Editing a minibinder against an OB domain-containing protein

Our target is an OB domain-containing protein from the Stenosarchaea group, possibly just one domain of it: MTNQNTDMHLMKAKISEVLDFRSYILEGTVTKPPRTMEGGHVILEIGDGTSAMECAAFEPTKGFRSIIRQLRAGDEVTVYGSVKEGTLNLEKLRLTALNQHENRNPLCCEKRMKSMGRGQGYRCEKCGATAKEQVIESIKRNISTGFYEVPPSARRHLSKPLVRFQ

We start from this minibinder of 86 residues: NRRRRRRFWGIFIEMQDTFFEEIGYGDDDFDELLALFERFEDIISQEDFDEDEIFEIFEKLVELIEENLLNEEIIRYLRRRVRRLR

Predicted starting complex, target first:
């Protein structure tokens, strides 16, 4: 019997059901802007209504982590990978829907108002006008929906320090 | 050294958090911010990285935050963190 689906060893689950040392397919919405962490890996957090899951794109996957860095809160994704110590090591990602709106500081006098601090509102430096809240604006996305993954050939090269090869 | 590399990372992360938590993004300043993040990553990952280049990146990051955040206490704090590392 031959397998026709390379994902048959991954389990679909809700985030609240995830266990360490298992491989999963998790659907969710990006909850925060992706963050670059010490060592260069990129952390993505997703939620599915039951809980939140931290996902990581490690440094040896440079092209892949650049894709992850472009994601925004509100993007809908499916993540594929193995969980270790509460973090899913990303192997593949499907970007299923793009958030095309973002909260931004309001415009005043053709310039962005400055934040006065968390929860303190916004002020225009030119005229002194204030606003209490950010505004919702349409944003242009430079990334497409689709399937993104670490190339199979890169696995061999990712087992060695990349900096020392060239 | 490794201890000093961790301190540079610490300041970078505080600036990243300040930007994403206090400021929005999605305009020309955001594109510059991402470019600075990528430059920091490229430099700090080298075995013998140039600290002067890192300090240049930090100054530009603080300037971008200052252009978008009217909070002198936070700006002064970030500048103090950088100064103490020199």
């Amino acid at each position: 019997m031959t397998n026709q689906n390379t994902d048959m060893h991954l389990m679909k689950a809700k985030i609240s059901e995830v266990l360490d040392f298992r491989s999963y397919i998790l659907e969710g919405t990006v909850t925060k802007p992706p963050r670059t962490m010490e060592g260069g890996h990129v952390i993505l957090e997703i939620g599915d209504g039951t809980s939140a899951m931290e996902c990581a794109a490690f440094e040896p996957t440079k092209g892949f982590r650049s894709i992850i860095r472009q994601l925004r809160a509100g993007d809908e994704v499916t993540v594929y990978g193995s969980v270790k110590e509460g973090t899913l090591n990303l192997e593949k990602l499907r970007l299923t829907a793009l958030n095309q709106h973002e909260n931004r500081n309001p415009l005043c006098c053709e310039k962005r108002m400055k934040s006065m601090g968390r929860g303190q509102g916004y002020r225009c430096e030119k005229c002194g006008a204030t606003a209490k809240e950010q505004v919702i604006e349409s944003i242009k996305r430079n990334i497409s929906t689709g399937f993104y993954e670490v190339p199979p050939s890169a696995r061999r090269h990712l087992s060695k320090p990349l900096v020392r090869f060239q | 050294n490794r201890r000093r590399r961790r301190r540079f990372w610490g300041i970078f992360i505080e600036m990243q958090d300040t930007f994403f938590e206090e400021i929005g993004y999605g305009d020309d300043d955001f594109d510059e911010l991402l470019a600075l993040f990528e430059r920091f990553e490229d430099i700090i990952s080298q075995e013998d990285f140039d600290e002067d280049e890192i300090f240049e990146i930090f100054e530009k990051l603080v300037e971008l935050i200052e252009e978008n955040l009217l909070n002198e206490e936070i700006i002064r704090y970030l500048r103090r963190r950088v100064r103490r590392l020199r």

The site is rich in positive charge. It takes in the target's strand and loop residues from P33 to G40, a helix carrying K62, R65 and R69, and the nearby R72. Further along the chain come E102 to N105 and a loop running from R112 to R118. Every structure and outcome here is computed, and nothing has been measured. Each trial edits the running best and is compared with it.

Trial 1 makes the edit N71->H in a binder loop, where the asparagine has no lasting contact with the target. The ranking hardly moves, and the starting design remains the running best. The histidine only brushes target M116, and a salt bridge appears elsewhere, between binder D28 and target R112. The new ring probably meets too little surface to matter.

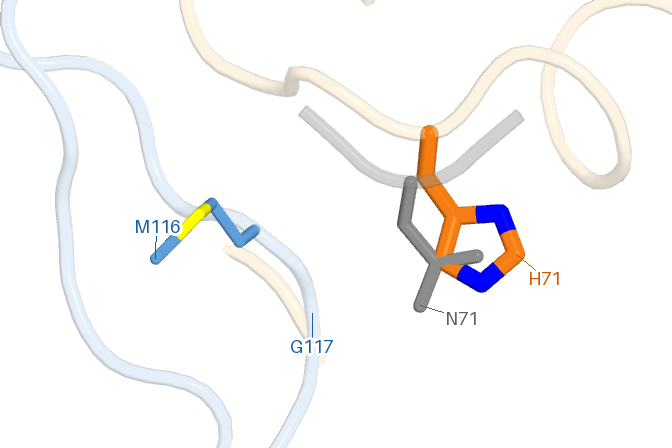
N71->H near target M116 and G117, with the old side chain in gray, the new one in orange and target residues in blue. Only one of the repeated predictions is pictured each time, with dashes for its possible hydrogen bonds; the text counts only contacts that most of the models share.

In trial 2 the edit is F30->E, in the binder's second helix, where the phenylalanine rests against target R72. The calculation disfavors it, so F30 stays. The glutamate forms a salt bridge with R72, but it also comes close to the negative charge of target E102. That repulsion, along with the lost packing, may outweigh both the bridge and the contacts gained by binder Y25, G26 and D28.

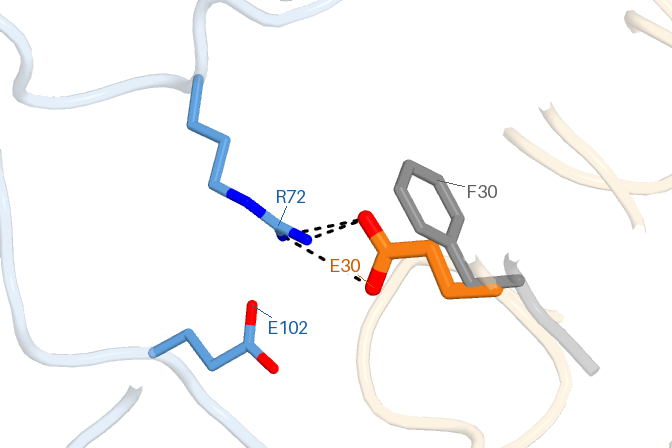
F30->E with target R72 and E102.

Trial 3 combines F12->L and E21->D in the first helix. Binder F12 lies against target T36, while E21 pairs with target R35. The design ranks about the same, and neither edit is kept. The shorter aspartate still reaches R35. The leucine loses steady contact, but binder I13 now meets target E38, which may compensate.

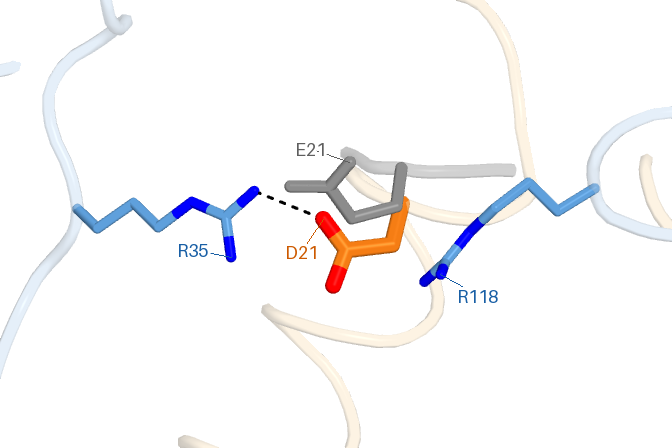
E21->D with target R35 and R118.

Trial 4 reverses a charge with E41->K. This glutamate, in the binder's second helix, touches target G40 and forms salt bridges with R65 and R69. The modelled interaction gets weaker, and the edit is dropped. The lysine finds a partner in target E59 and still touches G40, but it now lies against the positive R65. The new pairing apparently cannot pay for trading attraction to the arginines for repulsion.

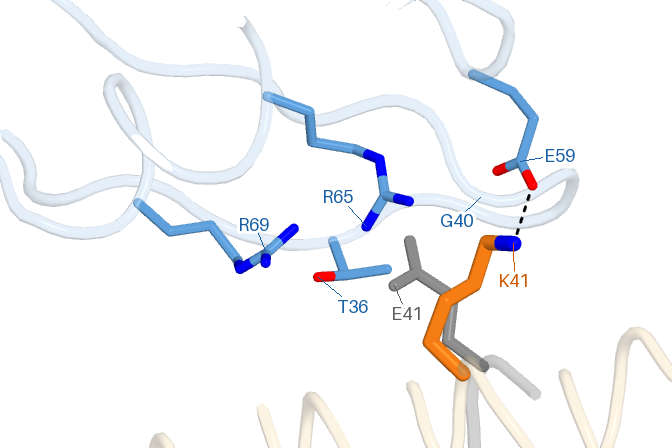
E41->K with target T36, G40, E59, R65 and R69.

Trial 5 makes D17->Q together with E41->K. In the running best, binder D17 pairs with target R35, and E41 with target R65 and R69. This design ranks far lower and is discarded. The glutamine holds no steady contact, and the lysine again sits near R65, this time without a bridge to E59. Since the fall is larger than with E41->K alone, the charge on D17 probably matters, at least in this background.

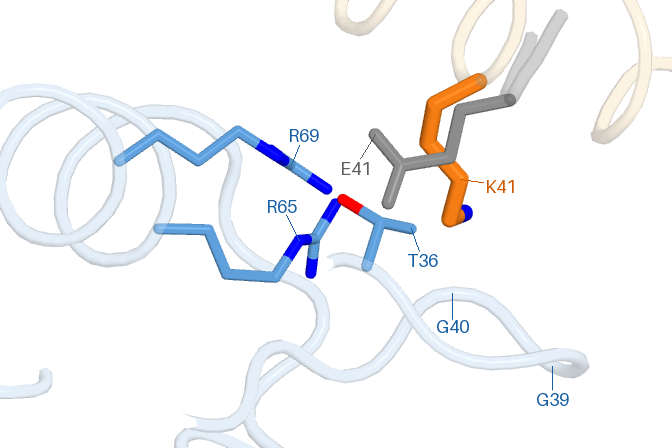
E41->K with target T36, G39, G40, R65 and R69.

Next door in the first helix, trial 6 makes Q16->K. The glutamine lies along target R35 and hydrogen-bonds to the backbone of T36. The edit is expected to hurt a great deal, and Q16 is retained. Lysine touches T36 but lacks the hydrogen bond. Its neighbors suffer too: binder F12 loses T36, and D17 and F20 lose R35. The amide seems to help hold this helix against the target strand, and an added positive charge near R35 may make matters worse.

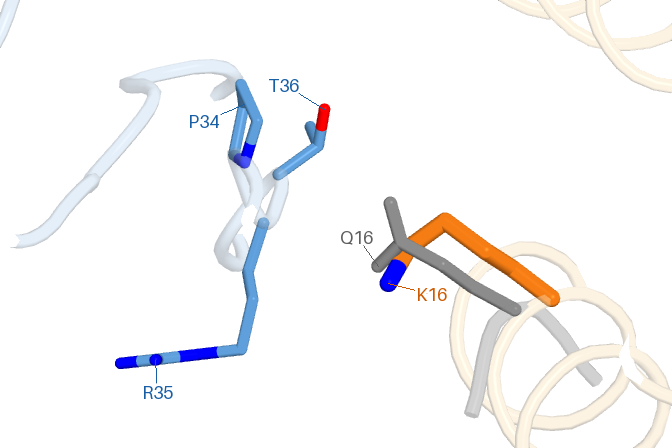
Q16->K with target P34, R35 and T36.

Trial 7 is E38->S in the binder's second helix, where the glutamate only grazes target R69. The calculation is essentially indifferent, so the starting design stands. Serine makes no lasting contact, which suggests that so marginal a touch contributes little, even between opposite charges.

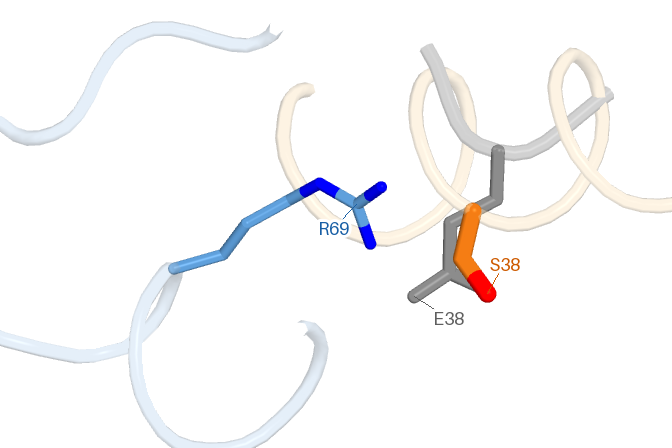
Binder E38->S with target R69.

Trial 8 removes a side chain with L69->G, in the loop after the binder's third helix. The leucine sits against target S115. The design ranks higher and becomes the running best. Through its backbone, the glycine hydrogen-bonds to target N105 and to the backbone of S115. Glycine can adopt conformations that are difficult for other residues, and that may let the loop fit more closely.

Contacts shift well beyond the loop. The binder's Y25 backbone bonds to target R72, D27 meets target K140, and D29 pairs with target R104. Meanwhile binder W9 leaves target G40, and E22 and E66 lose their hydrogen bonds to target R118 and K114, respectively. The benefit may come from this whole rearrangement.

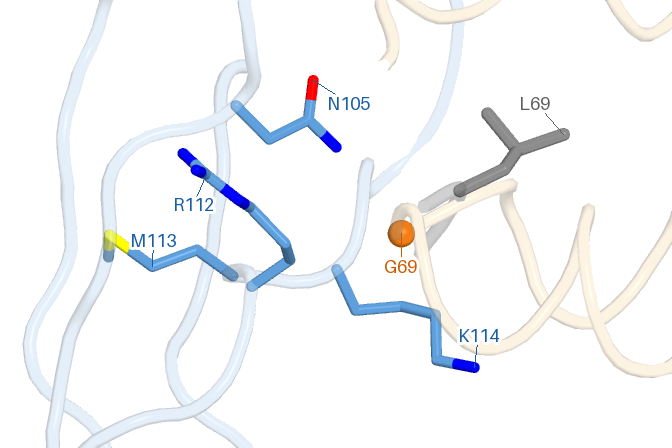
L69->G, with the old binder laid onto the new pose, beside target N105, R112, M113 and K114.

With G69 in place, trial 9 adds L70->V and E73->R. Binder L70 now only skims target K114 and S115, and E73, in the fourth helix, has no steady partner on the target. The calculation favors the pair, and both are carried into the running best. Valine skims the same residues, and arginine finds no partner either. The contacts do not explain the gain, and we cannot assign it to either edit alone.

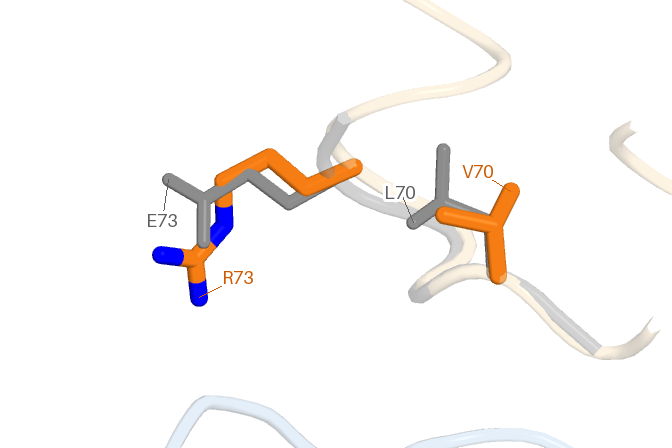
L70->V and E73->R, with no target residue close enough to be drawn.

Trial 10 swaps isomers with L34->I in the second helix, where the leucine nestles against target R69 and Q70. The result ranks lower, so leucine stays. Isoleucine keeps R69 but loses Q70, although binder G24 and D27 gain contacts elsewhere. It branches closer to the backbone, and that shape probably fits this patch less well.

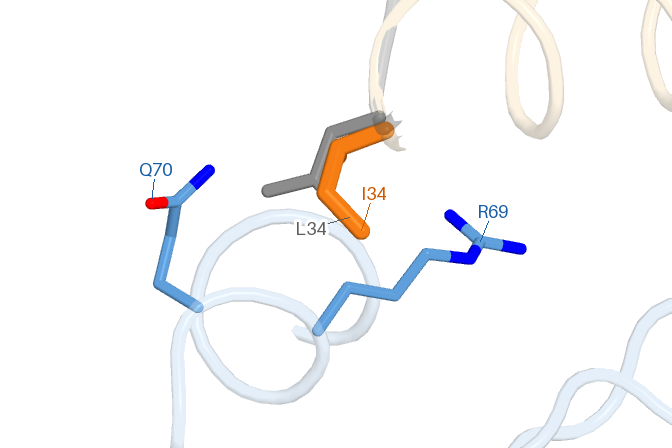
L34->I with target R69 and Q70.

In trial 11 we have D27->G and N71->D. Binder D27 leans on target K140, while N71 now touches target S115 and hydrogen-bonds to its backbone. Together the edits weaken the modelled interaction, and neither is kept. The glycine backbone bonds to target E102, and the new aspartate makes only glancing contact from K114 to G117. Binder E21 also loses its bridge to target R35, and Y25 its bond to target R72. Aspartate lacks the hydrogen-bond donor of asparagine, and glycine may loosen the second helix, so either edit could be responsible.

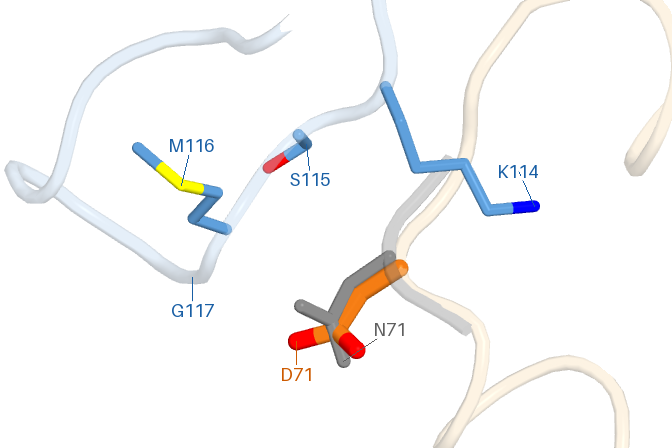
N71->D with target K114, S115, M116 and G117.

Trial 12 shortens an acid in the third helix with E66->D. In the running best, this glutamate is only lightly in touch with target K114. The edit is disfavored by the calculation and left behind. Locally it looks attractive, since aspartate gains a salt bridge and a backbone hydrogen bond to K114. Elsewhere, though, binder E22 loses a salt bridge to target R118, and Y25 loses its bond to target R72. The local gain may come at the expense of the wider fit.

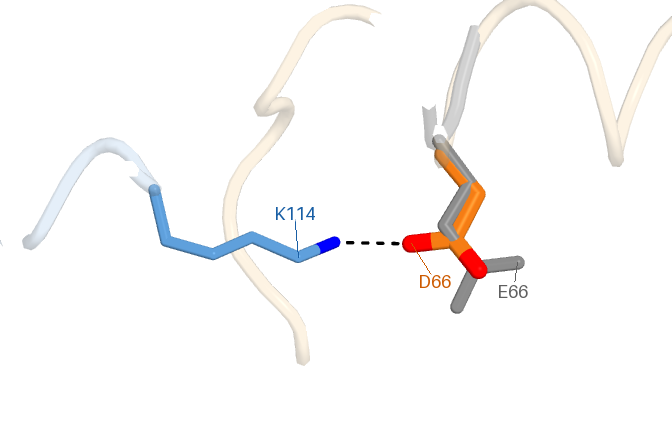
E66->D with target K114.

Trial 13 makes Q16->T. Here the binder's glutamine rests on target R35 and T36 and still bonds to the T36 backbone. The modelled interaction gets much weaker, and the running best is unchanged. Threonine makes no steady contact. Binder F12 comes away from T36, and D17 and E21 both lose R35, while I13 and Y25 pick up other contacts. Threonine is polar too, but it is probably too short to reach the strand as glutamine does.

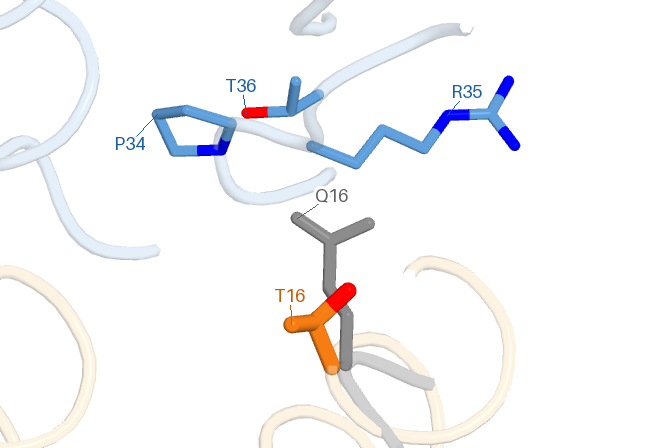
Q16->T with target P34, R35 and T36.

In trial 14 the edit is F30->H, and the binder's phenylalanine now lies against target Q70 and R72. There is no real change in rank, so F30 remains. Histidine keeps the Q70 contact and hydrogen-bonds to the backbone of target R69, while binder W9 loses target G39. Compared with the earlier glutamate, tried on the starting design, this suggests that a largely uncharged ring suits the position.

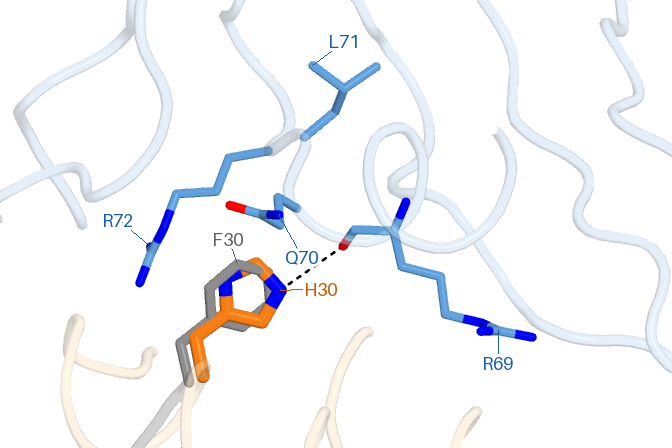
F30->H with target R69, Q70, L71 and R72.

Trial 15 makes Y25->L in the loop after the first helix. The tyrosine sits against target R72 and bonds to it through its own backbone. The edit is expected neither to help nor to hurt, and it is not adopted. Leucine gives up the packing but keeps the backbone bond, and binder G24 gains hydrogen bonds to target N103 and R104. The backbone may matter more here than the ring.

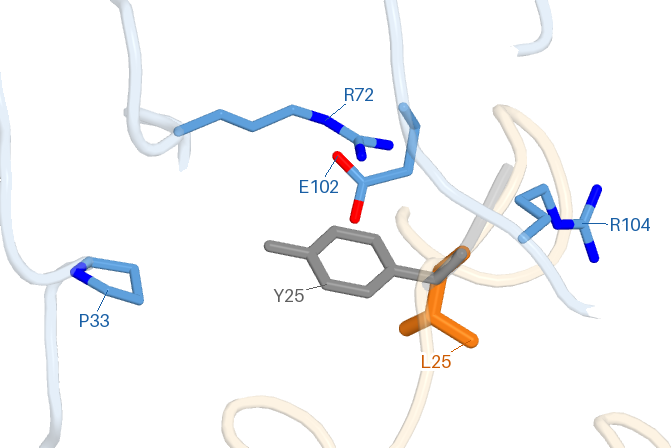
Y25->L with target P33, R72, E102 and R104.

The best design overall is the one from trial 9, carrying L69->G, L70->V and E73->R. It ranks higher than the start, and its interface is predicted with confidence.

Here is its sequence: NRRRRRRFWGIFIEMQDTFFEEIGYGDDDFDELLALFERFEDIISQEDFDEDEIFEIFEKLVELIEENGVNERIIRYLRRRVRRLR

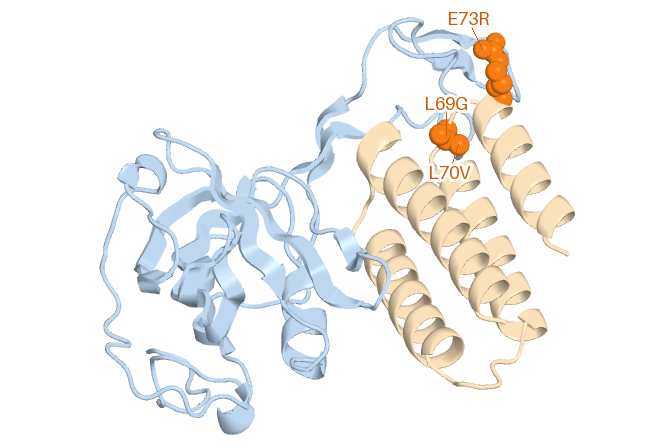
The whole final complex, with the target in pale blue, the binder in pale orange and the side chains that differ from the start as orange spheres.

So what does this target want from a binder? The predictions favor a first helix laid along target P33 to G39, with glutamine at binder position 16 reaching the T36 backbone. Around it, the aromatic W9, F12 and F20 supply packing, and acids at 17 and 21 face target R35. Leucine at 12 and aspartate at 21 are tolerated together.

On the binder's second helix, the predictions favor a ring at 30, leucine at 34, and an acid at 41 facing target R65 and R69. In the loop beside target S115, they favor glycine at 69, with V70 and R73 supported only as a pair. The side chains at binder 25 and 38 appear more forgiving in the backgrounds tried.

They argue against lysine or threonine at binder 16, lysine at 41, glutamate at 30, and G27 combined with D71. They also call for care with edits that look conservative, such as L34->I and E66->D. On this target, a new salt bridge is not expected to help if it brings a like charge close or costs contacts elsewhere.